Q: Which surface of the target, a cytidine deaminase from Halocatena, does this minibinder cover?

Target sequence: MNDSDLIEQAETALASAYVPYSEYRVGAAIETDDGTVFTGCNIETANYSNSLHAEEIAVGTAVAAGHRAFTRLAVVSSARDGVTPCGMCRQTLAEFCNEELRILCAVEEDIEEYTLGTLLPAAISRDTLENA

Starting binder: GREAIYRLAQKYAYELGGFTPNQLFTFMESVAERYPEEEFLRKIEEFMRLLKEVGPNITLPDMLEILREVFPDQSEDFIKALLYQMQ

Modelled complex:
């Protein structure tokens, strides 16, 4: 599966998003080390803190299916604005993934690529909460 | 830089409760891309003040309204992306 195919999986998933408050839909697709893909979409709740993120649902679905190792994450918003994973989801990803996890964010017709290490500096990883 | 933003995120996470340093750091980095340092600090201070006034059970509509108030010069798409990234 090429990078564009993973983005397409994430985009298909955002159609199911439950976003009555913001109307900002996000879909995510995560690829496991054996090539299996799991998807998720965001779910808003009236209480801000209880909302569920597309990335967490994708990772959570994969973990519930028995997977622990991942190679790529794709994130697409309905605005195709290059949205990156939220800070909580970056920390969740760090629980299972090293700094080299590729993170693909759709921006218009293009893909902006990051690594988890770029988005989540080592100073805030699970192994240490020390300054970078 | 990023280290200074992270320390600021830690400070506010401690003061507010209910948000992790990672949540605030991600939010603050997005804001820092749009404003010079002096204005960035004013925007962050105003945002945190408004969060404290609303309290710990902030609703999604209230958070949107706060973001629109603090960032009236930014597009709705940017506001919504900030909303998502800070969750």

A: It covers a pocket lined by target Tyr24, His53 and Glu55, the neighboring Tyr21 and Tyr48, and a flank running from Gly87 to Ile124. All structures and effects here are computed by a model, and none is measured. Each step mutates the template, meaning the best binder so far.

Q: The first step changes binder Phe25 to Arg, Thr59 to Met and Pro61 to Tyr. The old residues rest on target Pro121, graze the loop around target Ala46, and meet target Tyr21, respectively. Better binder or worse?

A: Neither; it is predicted to stay comparable, so the template stands. Arg25 hydrogen-bonds to the backbone of target Leu119 but approaches the likewise positive target Arg90. Met59 lies against target Ala46 and Asn47, and Tyr61 stays on target Tyr21. Gains and costs may cancel.

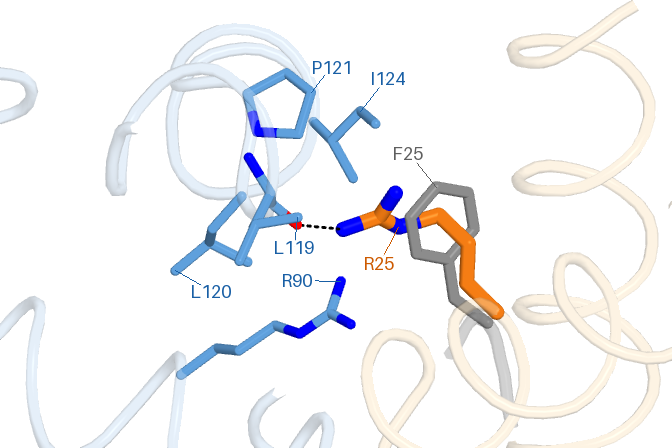
Phe25 to Arg near target Arg90, Leu119 and Pro121, with the old side chain gray, the new one orange and target residues blue. Only one of the repeated predictions is pictured each time, with dashes for its possible hydrogen bonds; some don't hold up in repeat predictions, and the text doesn't count them.

Q: Next come Leu60 to Val and Asp77 to Ile. Leu60 contacts target Tyr21, Glu44 and Tyr48, while Asp77 skims target Tyr24, Ala79 and Asp81. Gain or loss?

A: A predicted gain, giving a new template. Val60 keeps both tyrosines and a backbone hydrogen bond with target Ala46, and Ile77 settles against target Ala79 and Asp81. Removing a negative charge near that aspartate may help, though neither mutation is tested alone.

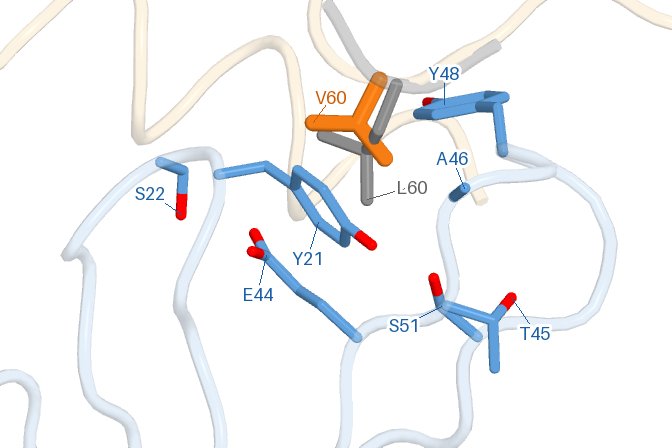
Leu60 to Val among target Tyr21, Glu44, Ala46 and Tyr48.

Q: How does binding shift with Ile58 to Val, Leu83 to Phe and Tyr84 to Leu? Ile58 and Leu83 lean on target Tyr48. Tyr84 fills the pocket, hydrogen-bonding to target Glu55 and the Ala54 backbone.

A: Downward, in the prediction. Val58 and Phe83 still meet target Tyr48, but Leu84 reaches only target Tyr24 and His53 and loses those hydrogen bonds. The underfilled pocket is the likeliest cause.

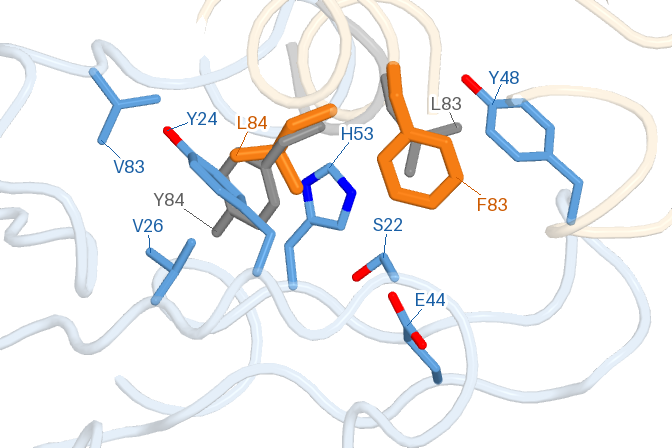
Tyr84 to Leu and Leu83 to Phe, with target Tyr24, Tyr48 and His53.

Q: Are Gln10 to Lys, Leu83 to Ala and Gln87 to Arg likely to hurt? Gln10 has no lasting partner, Leu83 touches target Tyr48, and Gln87 engages target Tyr48, His53 and Met88.

A: No, they are expected to help, and all join the template. Ala83 retains just its backbone bond to target Tyr48, Arg87 adds contact with target Ser51, and Lys10 remains unpartnered. A long, positive side chain may suit the acidic surroundings of position 87, but credit can't be divided.

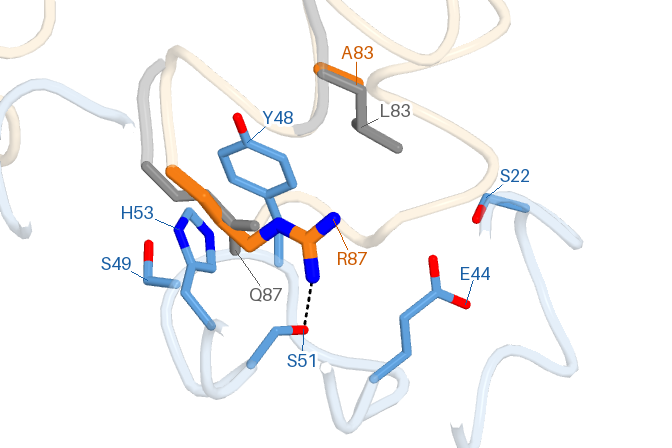
Gln87 to Arg and Leu83 to Ala beside target Tyr48, Ser51 and His53.

Q: Do Met63 to Leu and Arg87 to Met make a better or worse binder? Both old residues touch target Tyr48, and Arg87 also hydrogen-bonds to target His53.

A: A worse one, as modelled. Leu63 keeps its contact, while Met87 lies against target Glu44, Tyr48 and Ser51 without hydrogen bonds. This site probably wants a polar tip.

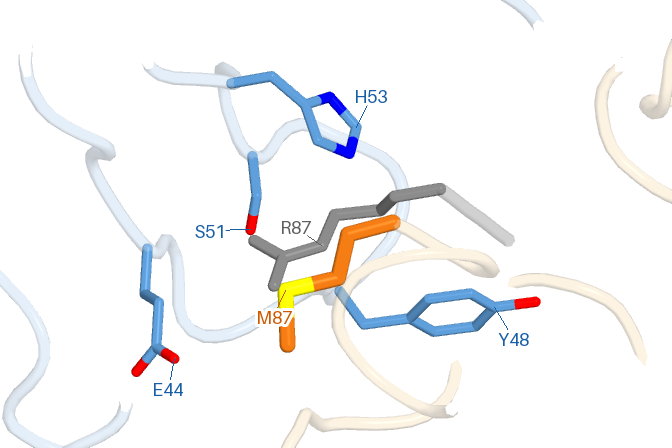
Arg87 to Met near target Glu44, Tyr48, Ser51 and His53.

Q: Take Arg2 to Trp, Val60 to Tyr and Tyr84 to Phe. Arg2 bonds to the backbone of target Thr118, Val60 sits between target Tyr21 and Tyr48, and Tyr84 occupies the pocket. Gain or loss?

A: A computed loss. Trp2 trades its hydrogen bond for contact around target Pro121, and Tyr60 extends to target Glu44 and Ser51. Phe84 stays in the pocket but has no hydroxyl for target Ala54 and Glu55, which plausibly contributes.

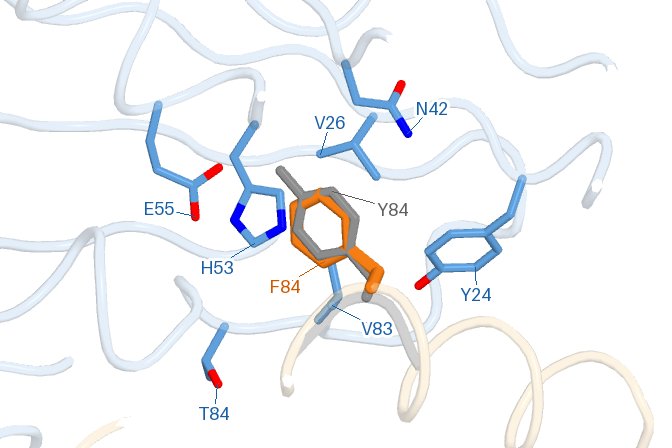
Tyr84 to Phe among target Tyr24, Val26, His53 and Glu55.

Q: Ile58 lies against target Tyr48, and their backbones are hydrogen-bonded. Does Ile58 to Met shift binding?

A: Predicted binding barely moves, and the template keeps Ile. Met58 makes the same contacts, suggesting either hydrophobic side chain can support the backbone pairing.

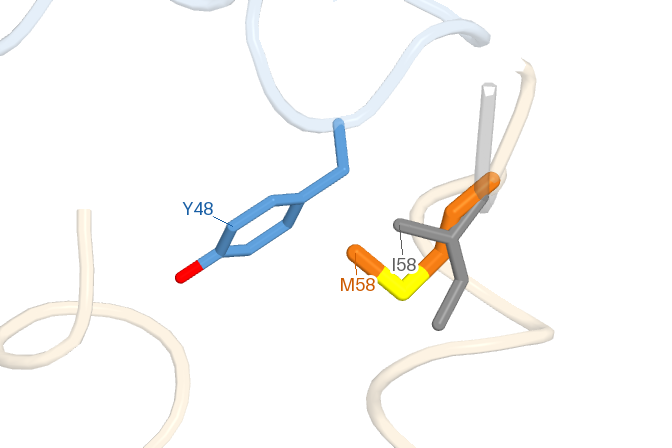
Ile58 to Met beside target Tyr48.

Q: Would Pro61 to Ala with Lys80 to Ile hurt? Pro61 touches target Tyr21, while Lys80 runs along target Tyr24 and bonds to the backbone of target Ser22.

A: Yes, the predicted damage is large. Ala61 loses steady contact, and Ile80 keeps the tyrosine but cannot supply the hydrogen bond. Both changes probably loosen the hold on the same target loop.

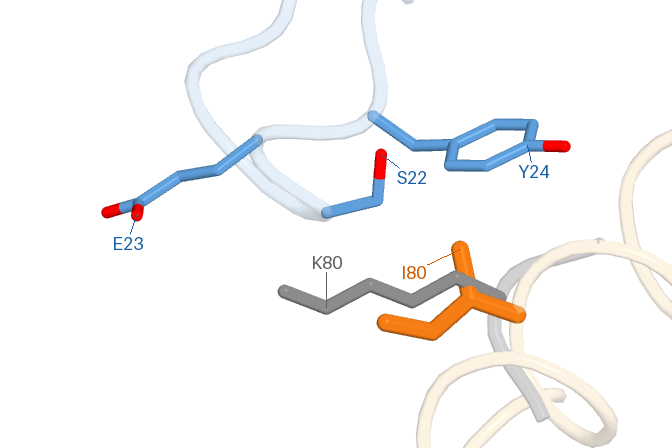
Lys80 to Ile next to target Ser22, Glu23 and Tyr24.

Q: Thr26 rests against target Arg90, and Leu64 against target Ser22. Is the binder better or worse with Thr26 to Gln and Leu64 to Asn?

A: Far worse, by the prediction. Gln26 gains a hydrogen bond to target Arg90, but Asn64 hardly reaches the serine, and binder Asn22 leaves target Gly87. Replacing a leucine with a polar residue may also unsettle its helix.

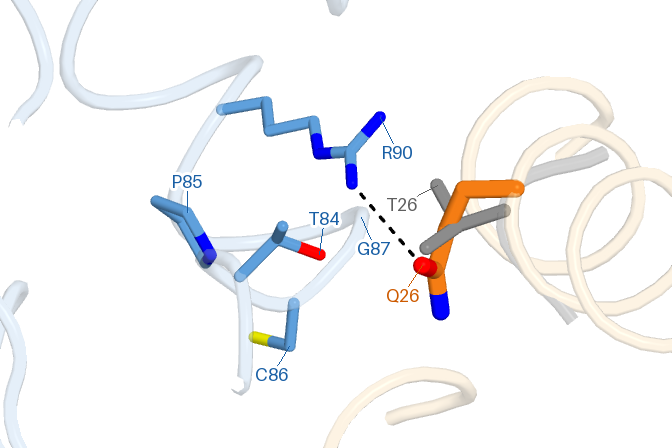
Thr26 to Gln near target Gly87 and Arg90.

Q: What about Asn22 to Glu and Val60 to Ala, gain or loss? Asn22 touches target Gly87 and Leu120, and Val60 bridges target Tyr21 and Tyr48.

A: Seemingly a loss, in the model. Glu22 gives up the leucine and Ala60 gives up target Tyr48. Alanine may be too short to bridge the rings, though the new charge could also cost something.

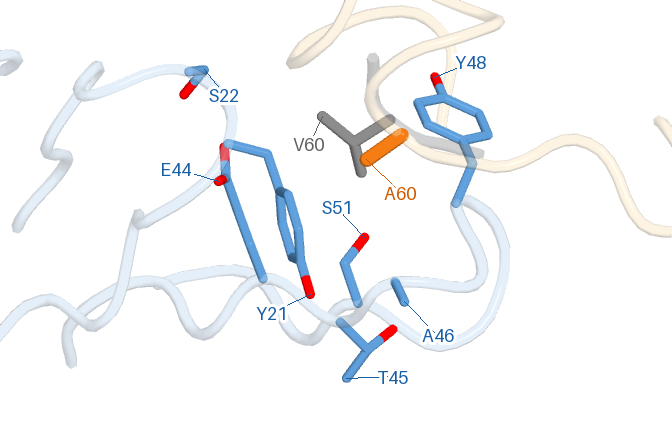
Val60 to Ala with target Tyr21, Ala46 and Tyr48.

Q: Pro61 sits against target Tyr21. How does binding shift with Pro61 to Leu?

A: It is predicted to shift upward, and Leu61 enters the template. The partner is unchanged, so the larger hydrophobic side chain probably covers that ring better.

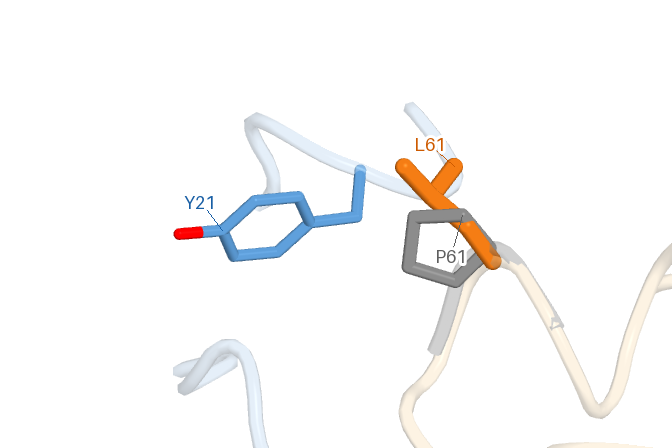
Pro61 to Leu beside target Tyr21.

Q: Are Arg2 to Trp, Tyr6 to Lys and Gln85 to Trp harmful? Arg2 bonds to target Thr118, Tyr6 covers target Ile124 and Asp127, and Gln85 meets target Val83 and the Gly87 backbone.

A: Yes, severely so in the prediction. Trp2 loses its bond and Lys6 leaves the aspartate. Trp85 bonds to target Thr84, but it and binder Arg87 both lose backbone bonds with target Gly87. The bulky ring may displace the binder's tail.

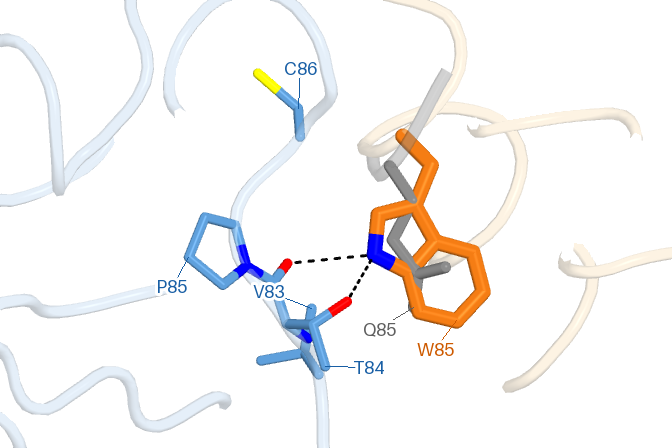
Gln85 to Trp near target Val83, Thr84 and Cys86.

Q: Now Val60 to Phe, Ala83 to Leu and Gln85 to Ser. Val60 touches target Tyr21 and Tyr48, Ala83 bonds to the latter through its backbone, and Gln85 contacts target Val83. Better or worse?

A: Worse, as computed. Phe60 and Leu83 add contacts, yet binder Ile58 loses its side-chain contact with target Tyr48, and Ser85 no longer reaches the valine. Crowding around that tyrosine is one possible explanation.

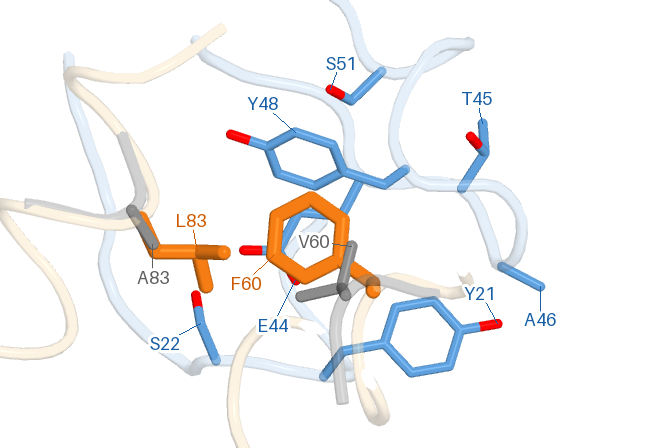
Val60 to Phe and Ala83 to Leu around target Tyr21, Glu44 and Tyr48.

Q: Are Gly18 to Tyr, Leu41 to Asp and Ile58 to Met a gain or a loss? Only Ile58 steadily touches the target, at Tyr48.

A: A predicted gain, and all carry forward. Tyr18 and Asp41 make no steady contact and Met58 matches isoleucine, but binder Pro21 and Asn22 now reach target Thr128. Since Met58 alone was neutral earlier, the other mutations may act indirectly by adjusting the binder's shape.

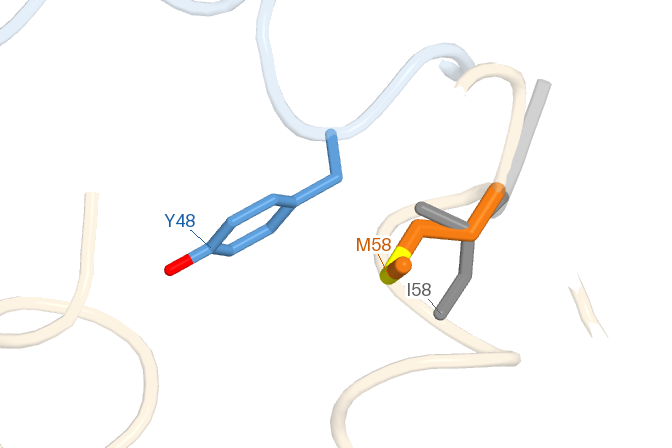
Ile58 to Met against target Tyr48.

Q: Gln85 now touches target Val83 and hydrogen-bonds to target Thr84 and Gly87. Does Gln85 to Asp shift binding?

A: The modelled shift is downward. Asp85 keeps only the backbone bond with target Gly87. It is shorter than glutamine and lacks an amide to donate hydrogen bonds, which likely explains the lost grip.

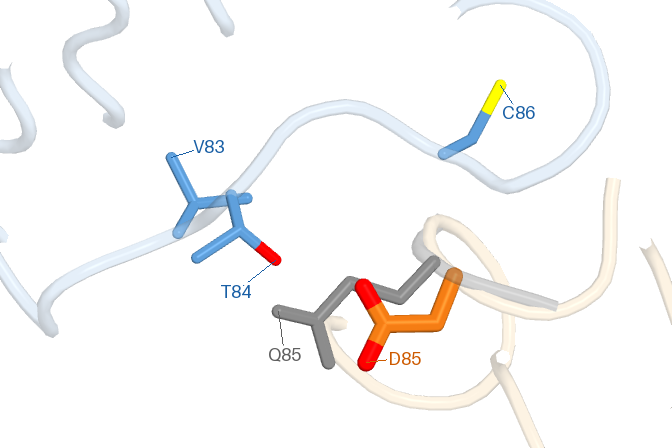
Gln85 to Asp near target Val83, Thr84 and Cys86.

Q: Asn57 only brushes target Asn47. Is Asn57 to Asp likely to hurt?

A: Yes, it is expected to. Asp57 is just as peripheral, so local contacts don't explain it. Farther away, binder Tyr6 and Lys10 lose contact with target Asp127. Extra negative charge may be unwelcome on this acidic target.

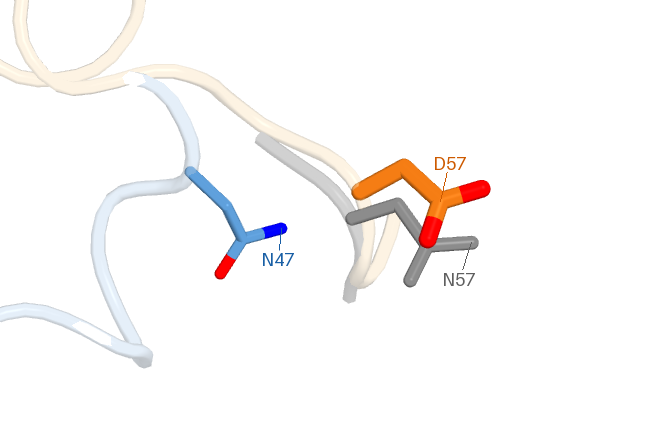
Asn57 to Asp beside target Asn47.

Q: Pro21 rests on target Thr128, and Pro56 grazes target Asn47 and Ser49. Do Pro21 to Asp and Pro56 to Gln give a better or worse binder?

A: A worse one, by prediction. Gln56 stays marginal, Asp21 has no steady partner, and the contacts with target Asp127 again disappear. Repulsion between the aspartates could be responsible, as could losing proline's rigidity.

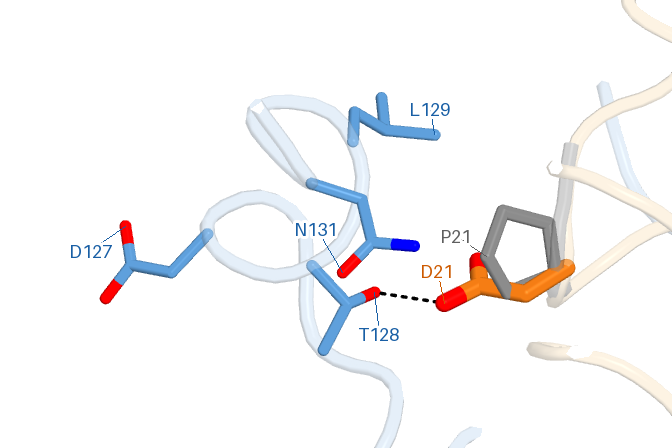
Pro21 to Asp near target Asp127 and Thr128.

Q: Consider Asn57 to Asp, Lys80 to Arg and Arg87 to Gln. Asn57 brushes target Asn47, and Lys80 holds target Ser22 and Tyr24. Arg87 now forms a salt bridge with target Glu56 and backbone bonds with target Gly87 and Met88. Gain or loss?

A: A large predicted loss. Asp57 and Arg80 keep the old contacts. Gln87 bonds to target Tyr48, Ser51 and His53 but forfeits the salt bridge and those backbone bonds, which probably compounds the cost Asp57 shows alone.

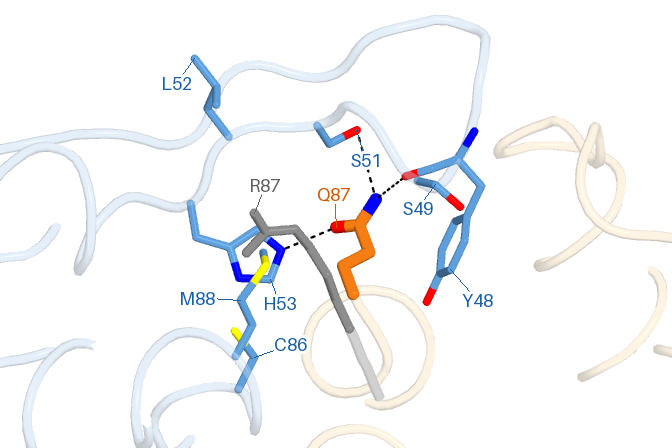
Arg87 to Gln among target Tyr48, Ser51, His53 and Met88.

Q: Which design comes out best overall?

A: The template formed by adding Tyr18, Asp41 and Met58, which also carries Lys10, Val60, Leu61, Ile77, Ala83 and Arg87. It is predicted to bind far better than the start, with a confidently modelled interface.

Final binder: GREAIYRLAKKYAYELGYFTPNQLFTFMESVAERYPEEEFDRKIEEFMRLLKEVGPNMTVLDMLEILREVFPDQSEIFIKALAYQMR

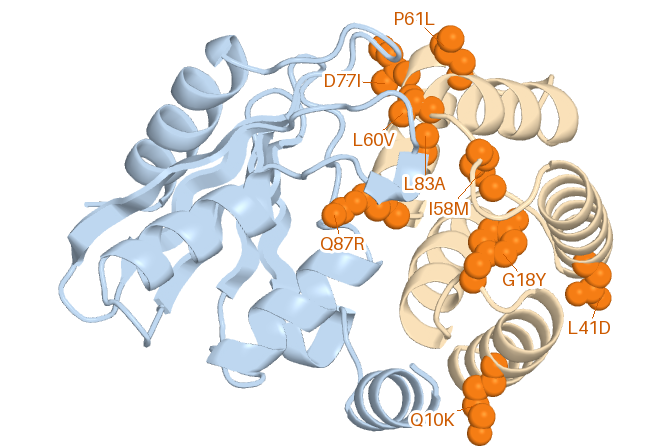
The final complex, with the target pale blue, the binder pale orange and side chains that differ from the start as orange spheres.

Q: What does this target want from a binder?

A: The predictions favor a helix end anchored in the pocket. Binder Tyr84 offers a ring and a hydroxyl for target Glu55, Gln85 a long, neutral amide for target Thr84, and Arg87 a positive charge for target Glu56.

Around target Tyr21 and Tyr48, they favor moderately sized hydrophobic residues: Ile or Met at binder position 58, Val60 and Leu61, with a small Ala83 nearby. Binder Leu64 and Lys80 hold target Ser22, while Tyr6, Lys10, Pro21 and Asn22 secure the flank around target Asp127 and Thr128.

They disfavor aspartate at binder positions 57 and 85. With less certainty, because those mutations come in groups, they also disfavor acids at 21 and 22, aromatics or alanine at 60, tryptophan at 85, and removing the hydrogen-bonding groups at 80, 84 and 87.